Side-chain swaps in a minibinder against a PadR family regulator

Target, a bacterial PadR family transcriptional regulator (possibly one domain of it): MKEQNELKKGSTQTLILAVLSDSPSHGYAIAREIERRSASALKMGEGALYPALRALETDGFISSAWEVQISGPARKVYTLTGKGHGELARQRSAWQKFSDAVNSVIGGAPHGQPT

Starting binder, 72 residues: SKKIKLTEKEKKALEEILDVLEEGSDRVLSWYDELKKSGKANKATTKLYKAFMKAFKKVMNFLVRLANQKDD

Here is the predicted structure of the unmutated complex.
């Protein structure tokens, strides 16, 4: 229960960037895709989602445009920028280093194995 | 067709209104999806959902066209 909240705090922007790296998407769809990929372990509420999207756009990692839809209301569709692709790569690498370090201490992965 | 001339401040306010409306429509989508998943959706809740989404569509599509109109 607290575990899920801690992951959301540390990972919200990275999760959004990862979803957008596959295709442009709007807010509701991003949240649903995160839930789907995590088998419902990660659920992103509106209070976390929209502030993170705004911050990512302010920093130039994503861009947005309003699009009229064939069905349903108009949607703000977000697209990962070139700067955003770079930031995602950086965050993936940082996560990998952190995960490897933690696993080396708690015994999850072989220590010192090169690849 | 009738054009409405907007100042830069009015365009910014319109964008903020659109953001709020999209967030609201997402909450309605999420609410209805949870009703369906839990087996609690019925004729009345489905009718309410459709009415909200129809209203969001009408208002948001008009506002998006207004925000995206070209200067003549």
């Amino acid at each position: 229960m607290k575990e899920q909240n801690e992951l959301k705090k540390g990972s919200t922007q990275t999760l959004i960037l990862a979803v957008l790296s596959d295709s442009p998407s709007h807010g509701y769809a991003i949240a649903r895709e995160i839930e789907r990929r995590s088998a419902s372990a990660l659920k992103m509420g509106e209070g976390a989602l929209y502030p993170a999207l705004r911050a990512l756009e302010t920093d130039g990692f994503i861009s947005s445009a309003w699009e009229v839809q064939i069905s349903g209301p108009a949607r703000k569709v977000y697209t990962l920028t070139g700067k955003g692709h770079g930031e995602l790569a950086r965050q993936r690498s940082a996560w990998q280093k952190f995960s490897d370090a933690v696993n080396s201490v708690i015994g999850g992965a072989p220590h010192g194995q090169p690849t | 067709s009738k054009k409405i001339k907007l100042t830069e401040k009015e365009k910014k306010a319109l964008e903020e209104i659109l953001d709020v409306l999209e967030e609201g429509s997402d909450r309605v989508l999420s609410w209805y999806d949870e009703l369906k998943k839990s087996g609690k959706a019925n004729k009345a809740t489905t009718k309410l959902y459709k009415a909200f989404m129809k209203a969001f569509k009408k208002v948001m599509n008009f506002l998006v066209r207004l925000a995206n109109q070209k200067d003549d």

The site spanned the target's helical residues Y28, R32, E46, Y50 and R54, strand residues W66, R75 and K76, and a loop including V68, G72, P73 and A74. The binder's first helix presented mostly acidic side chains to the aromatic and basic residues, while its second lay against the loop and W66. All structures and binding effects here were predicted, not measured. Swaps refer to the binder, and each step was compared with the parent sequence, the best design up to then.

Step 1. L18G+S30I+F56Y gave a large predicted loss. In the first helix, I30 gained contact with target Y28, but G18 gave up most of leucine's contact with target W66. In the second, Y56 still met target P73, while binder M60 lost it. Glycine offers no nonpolar side chain and weakens helices, making it a plausible cause.

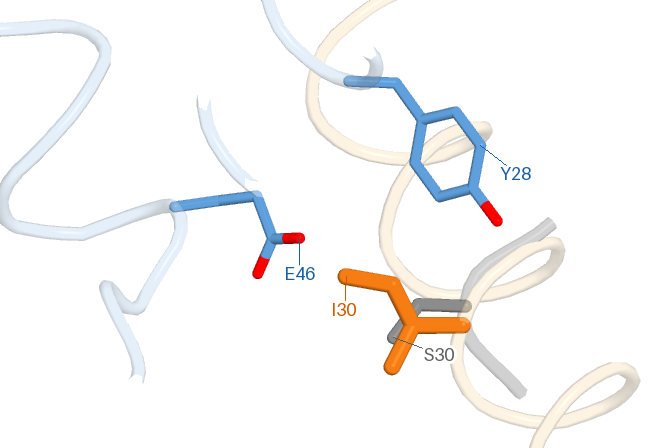
S30I near target Y28 and E46, with the old side chain gray, the new one orange and target residues blue. The close-ups each come from a single predicted structure, whose polar contacts are dashed; the text goes by what most predictions agree on, which may be fewer bonds.

Step 2. L6I was computed to be favorable and became the parent sequence. Neither side chain at this loop position held onto the target. Elsewhere, binder D26 settled against target Y50, while binder E15 lost its bonds to target W66 and K76. The effect was presumably indirect, as these contacts offered no clear explanation.

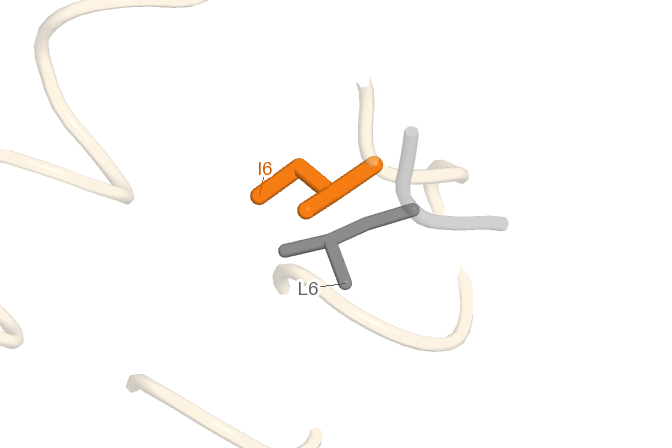
L6I, with no target residue close enough to draw.

Step 3. V20P+L29N+V64A was predicted to bind more weakly. N29 kept leucine's contact with target Y28, but A64 only grazed the target's W66 and A74, where valine had nestled. Position 20 stayed out of the interface, yet proline lacks the backbone NH a helix needs and may have distorted the first helix.

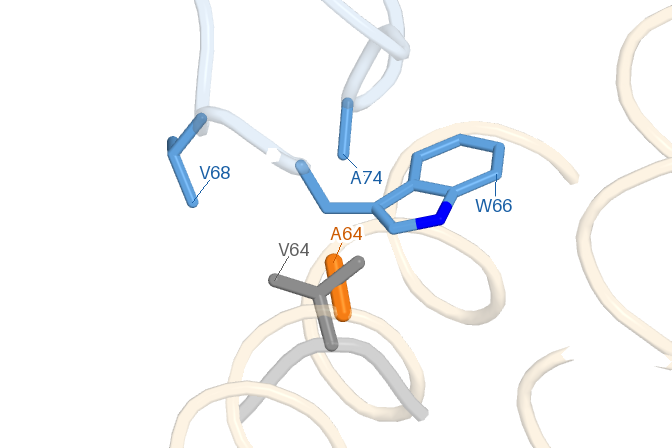
V64A beside target W66, V68 and A74.

Step 4. E23D+D33Y+K37Y was much less likely to bind, by the model. The shorter D23 hardly reached target Y50, on which glutamate had rested. The tyrosines, further along the first helix, gave up salt bridges to target R32 and E35 and found no new partners. Lost reach and lost charge pairing could both have contributed.

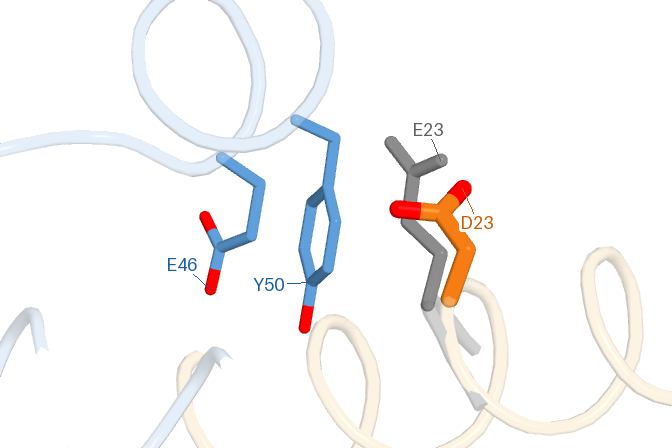
E23D near target E46 and Y50.

Step 5. L18Y+D19S+E23D was computed to be strongly unfavorable, and the variant could not be placed reliably on the target. In the parent sequence, these first-helix residues had met target W66, K76 and Y50, respectively. A bulkier ring, a missing charge and a shorter acid may have disturbed that whole stretch.

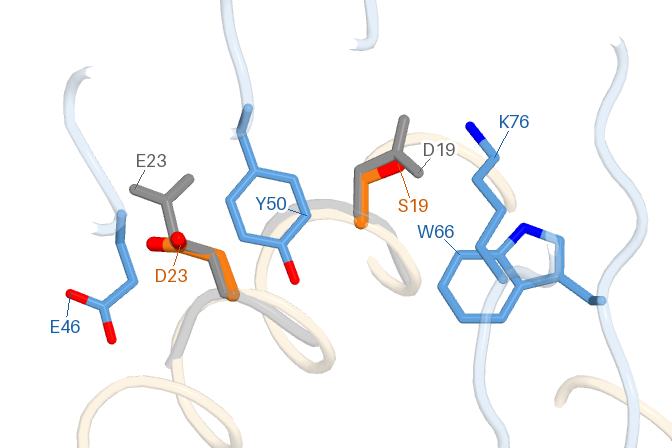
E23D and D19S, with the variant laid onto the earlier design's pose, near target E46, Y50, W66 and K76.

Step 6. E23D+S30D+N68L brought a large predicted loss, again with no trustworthy binding position. Binder S30 had hydrogen-bonded to target E46, which aspartate could repel, whereas N68 had only brushed target W66. E23D had now appeared in three heavy losses, suggesting that glutamate's length mattered, although it was never tested alone.

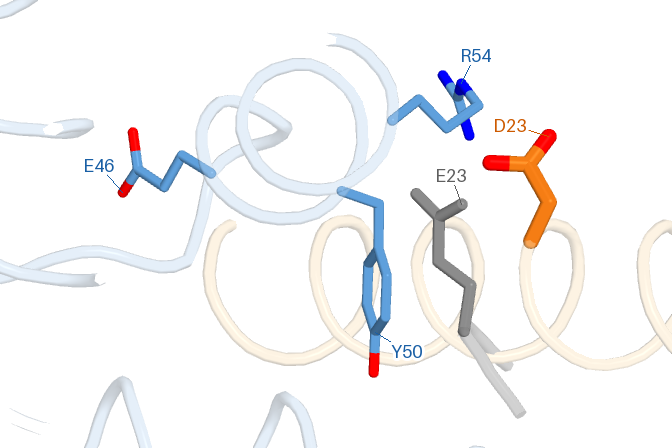
E23D among target E46, Y50 and R54.

Step 7. E15D+K58I+A67V was predicted to bind more tightly and was carried forward. D15, in the first helix, hydrogen-bonded to target W66 and formed a salt bridge with target K76, restoring links that glutamate had lost in step 2. The second-helix positions 58 and 67 stayed off the target. Aspartate offered the most direct explanation, though the others might have acted through the fold.

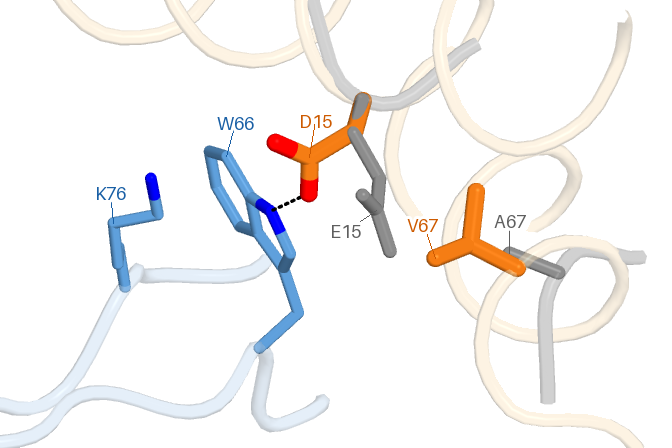
E15D and A67V, shown with target W66 and K76.

Step 8. L18M+E22R+S30A was far less likely to bind, by the model. M18 kept contact with target W66, and position 30 remained marginal. R22 touched target Y50 and W66 but lost glutamate's salt bridge to target R75 and hydrogen bond to the K76 backbone. A positive charge probably suited this basic strand poorly.

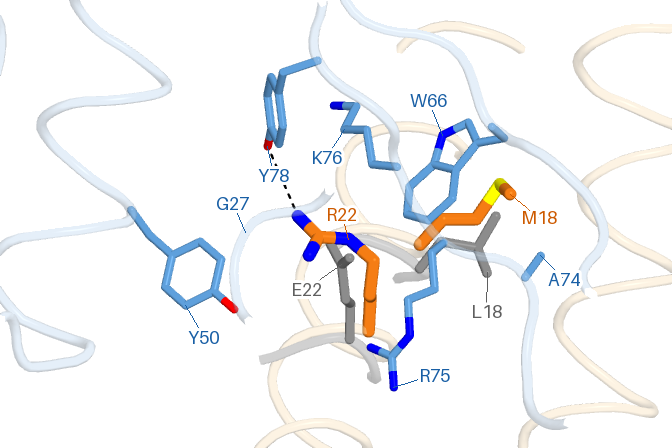
E22R and L18M near target Y50, W66, R75 and K76.

Step 9. D15E+E22H+K57L produced a large predicted loss. Returning to glutamate at 15 removed the bonds to target W66 and K76. H22 kept the backbone hydrogen bond to target K76 but not the salt bridge to R75, while L57 lay against target G72 and P73 as lysine had. The missing charge pairs seemed the likeliest cause.

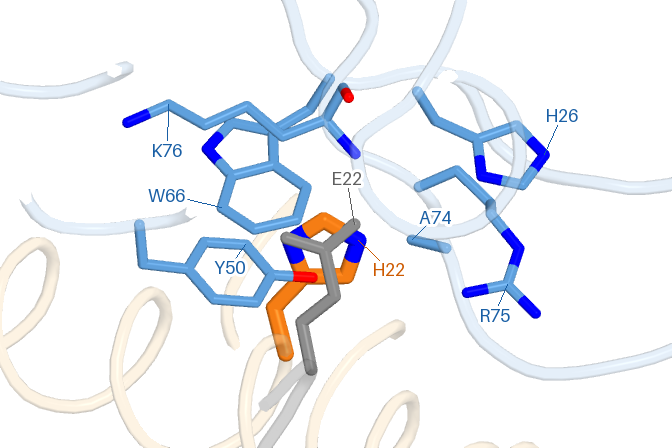
E22H near target W66, R75 and K76.

Step 10. D26E+N61E+N68S was computed to be unfavorable. E26 still touched target Y28 but lost aspartate's bonds to target Y50 and R75, and approached the like-charged E46. In the second helix, both asparagines' hydrogen bonds to the target backbone, at A74 and W66, disappeared. Such bonds depend on precise geometry, which the replacements apparently did not match.

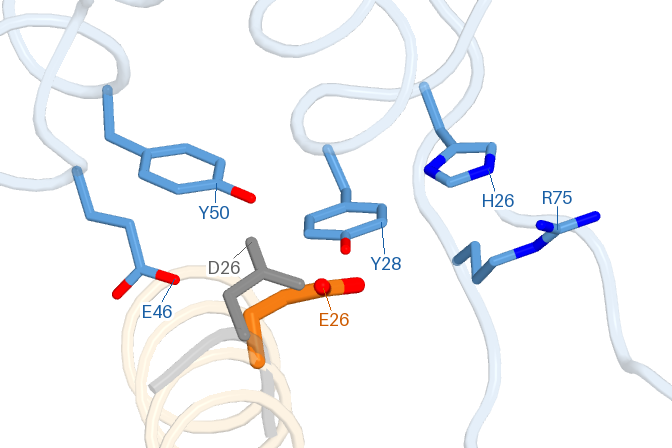
D26E among target Y28, E46, Y50 and R75.

Step 11. D19E+D33E+V64A left predicted binding about the same, and the parent sequence stayed. The longer E19 paired with target R54 as well as K76. However, E33 lost the salt bridge to target R32, and A64 loosened contact with target W66 and A74. These effects may have canceled, or each may have been small.

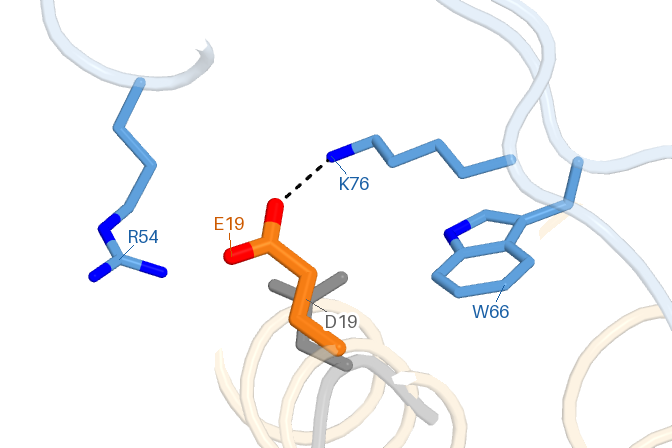
D19E near target R54, W66 and K76.

Step 12. With E22S+K37Q+N61I, the binder was predicted to bind more weakly. S22 still touched target W66 but no longer bonded to R75 or K76. Q37 gave up a salt bridge to target E35, along with a repulsion from R32, and I61 could not hydrogen-bond to the target's A74 backbone. Every replacement of binder E22 had cost the R75 salt bridge, which suggested a need for negative charge there.

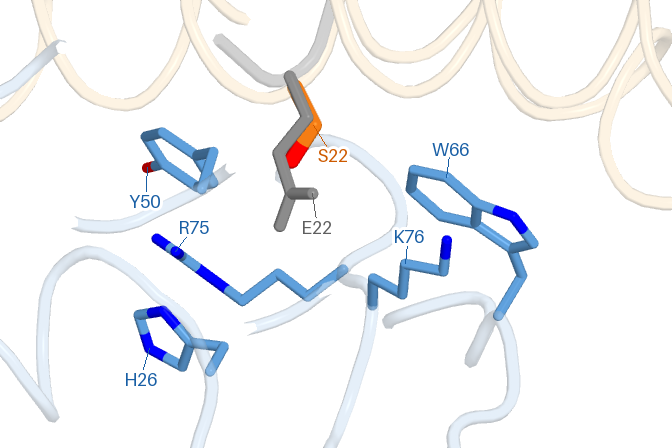
E22S near target W66, R75 and K76.

Step 13. K57R alone was computed to be roughly neutral and was not kept. Arginine lay against target G72 and P73 just as lysine had. This second-helix contact probably relied on the hydrocarbon stem that both share.

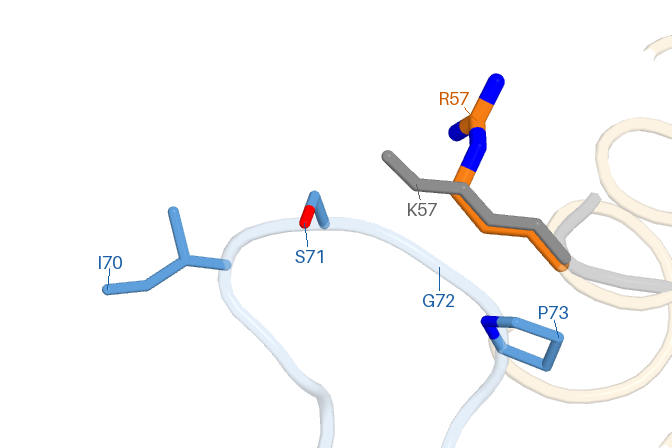
K57R beside target I70, S71, G72 and P73.

Step 14. D33E+K37Y+K57N led to a predicted loss. This time E33 kept the salt bridge to target R32 and added a hydrogen bond to target Y28, and N57 still met target G72 and P73. Y37 lost the pairing with target E35. That, or asparagine's shorter stem, might have mattered, but the contacts did not settle it.

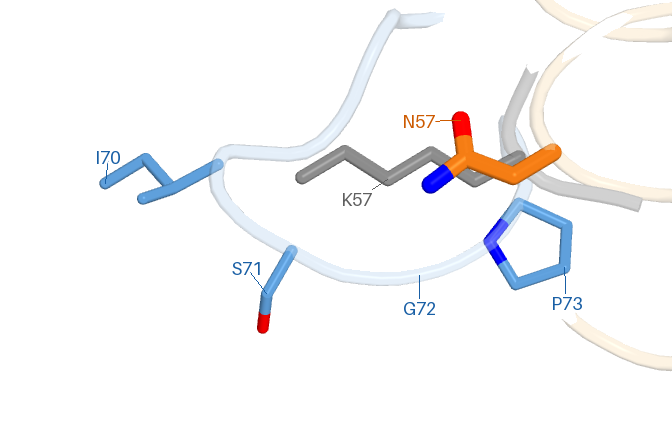
K57N beside target I70, S71, G72 and P73.

Step 15. L14I+S25L+V64A gave a predicted gain and became the parent sequence. In the first helix, position 14 stayed off the target, while L25 filled space against target P73 and R75 that serine had scarcely reached. Leucine suits a proline ring and an arginine stem, so it was the likely contributor. A64 again made only light contact, evidently a tolerable change.

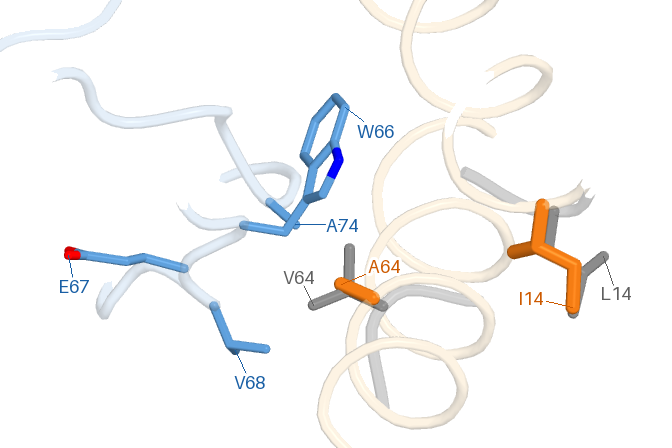
V64A and L14I, shown with target W66, E67, V68 and A74.

Step 16. K3L+V20P+L25S was less likely to bind, by the model. Loop position 3 and helix position 20 remained away from the target, and S25 lost most of leucine's contact with target P73 and R75. This fitted a useful role for L25, although the proline, also present in step 3, could have been responsible.

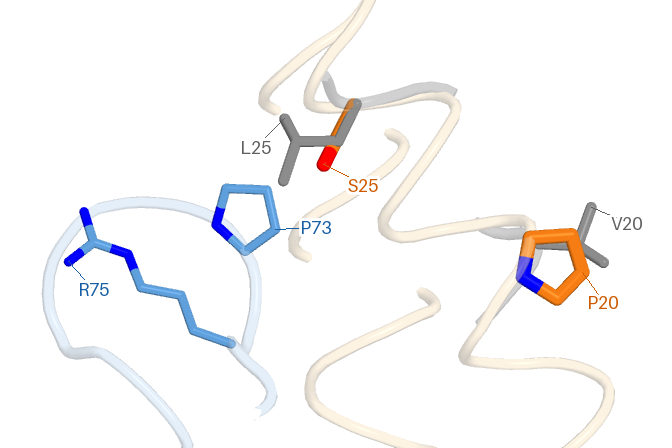
L25S and V20P, shown with target P73 and R75.

The best design came from step 15 and carried L6I+L14I+E15D+S25L+K58I+V64A+A67V. It was predicted to bind far more tightly than the start, with a confidently modelled interface.

Final binder: SKKIKITEKEKKAIDEILDVLEEGLDRVLSWYDELKKSGKANKATTKLYKAFMKAFKIVMNFLARLVNQKDD

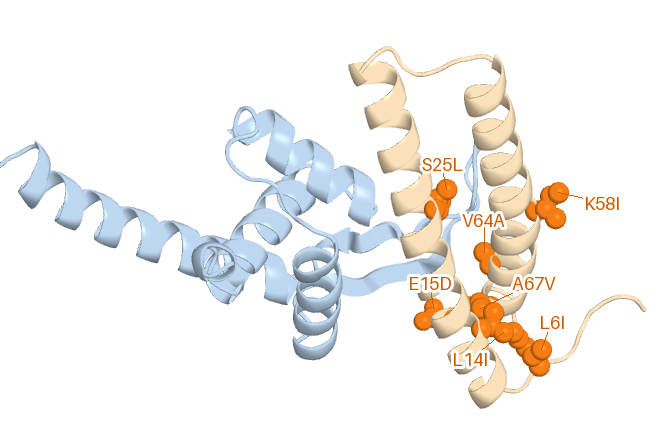
The final complex, with the target pale blue, the binder pale orange and side chains that differ from the start as orange spheres.

For this target, the predictions favored an acidic first helix: binder D15 and an acid at 19 for target K76, E22 and D26 for target R75, and an acid at 33 for target R32. Length appeared to matter, with aspartate preferred at 15 and 26 and glutamate at 23, beside target Y50. They also favored nonpolar cover for target W66 and P73, supplied by binder L18, L25, M53, F56 and M60. Binder N61 and N68 hydrogen-bonded to the target backbone, while position 57 accepted lysine or arginine and 64 tolerated alanine.

The predictions argued against removing or reversing the charge at binder position 22, shortening E23, and putting glycine at 18, tyrosine at 37 or proline within the first helix. Since these swaps all came in groups, each warning remained an inference.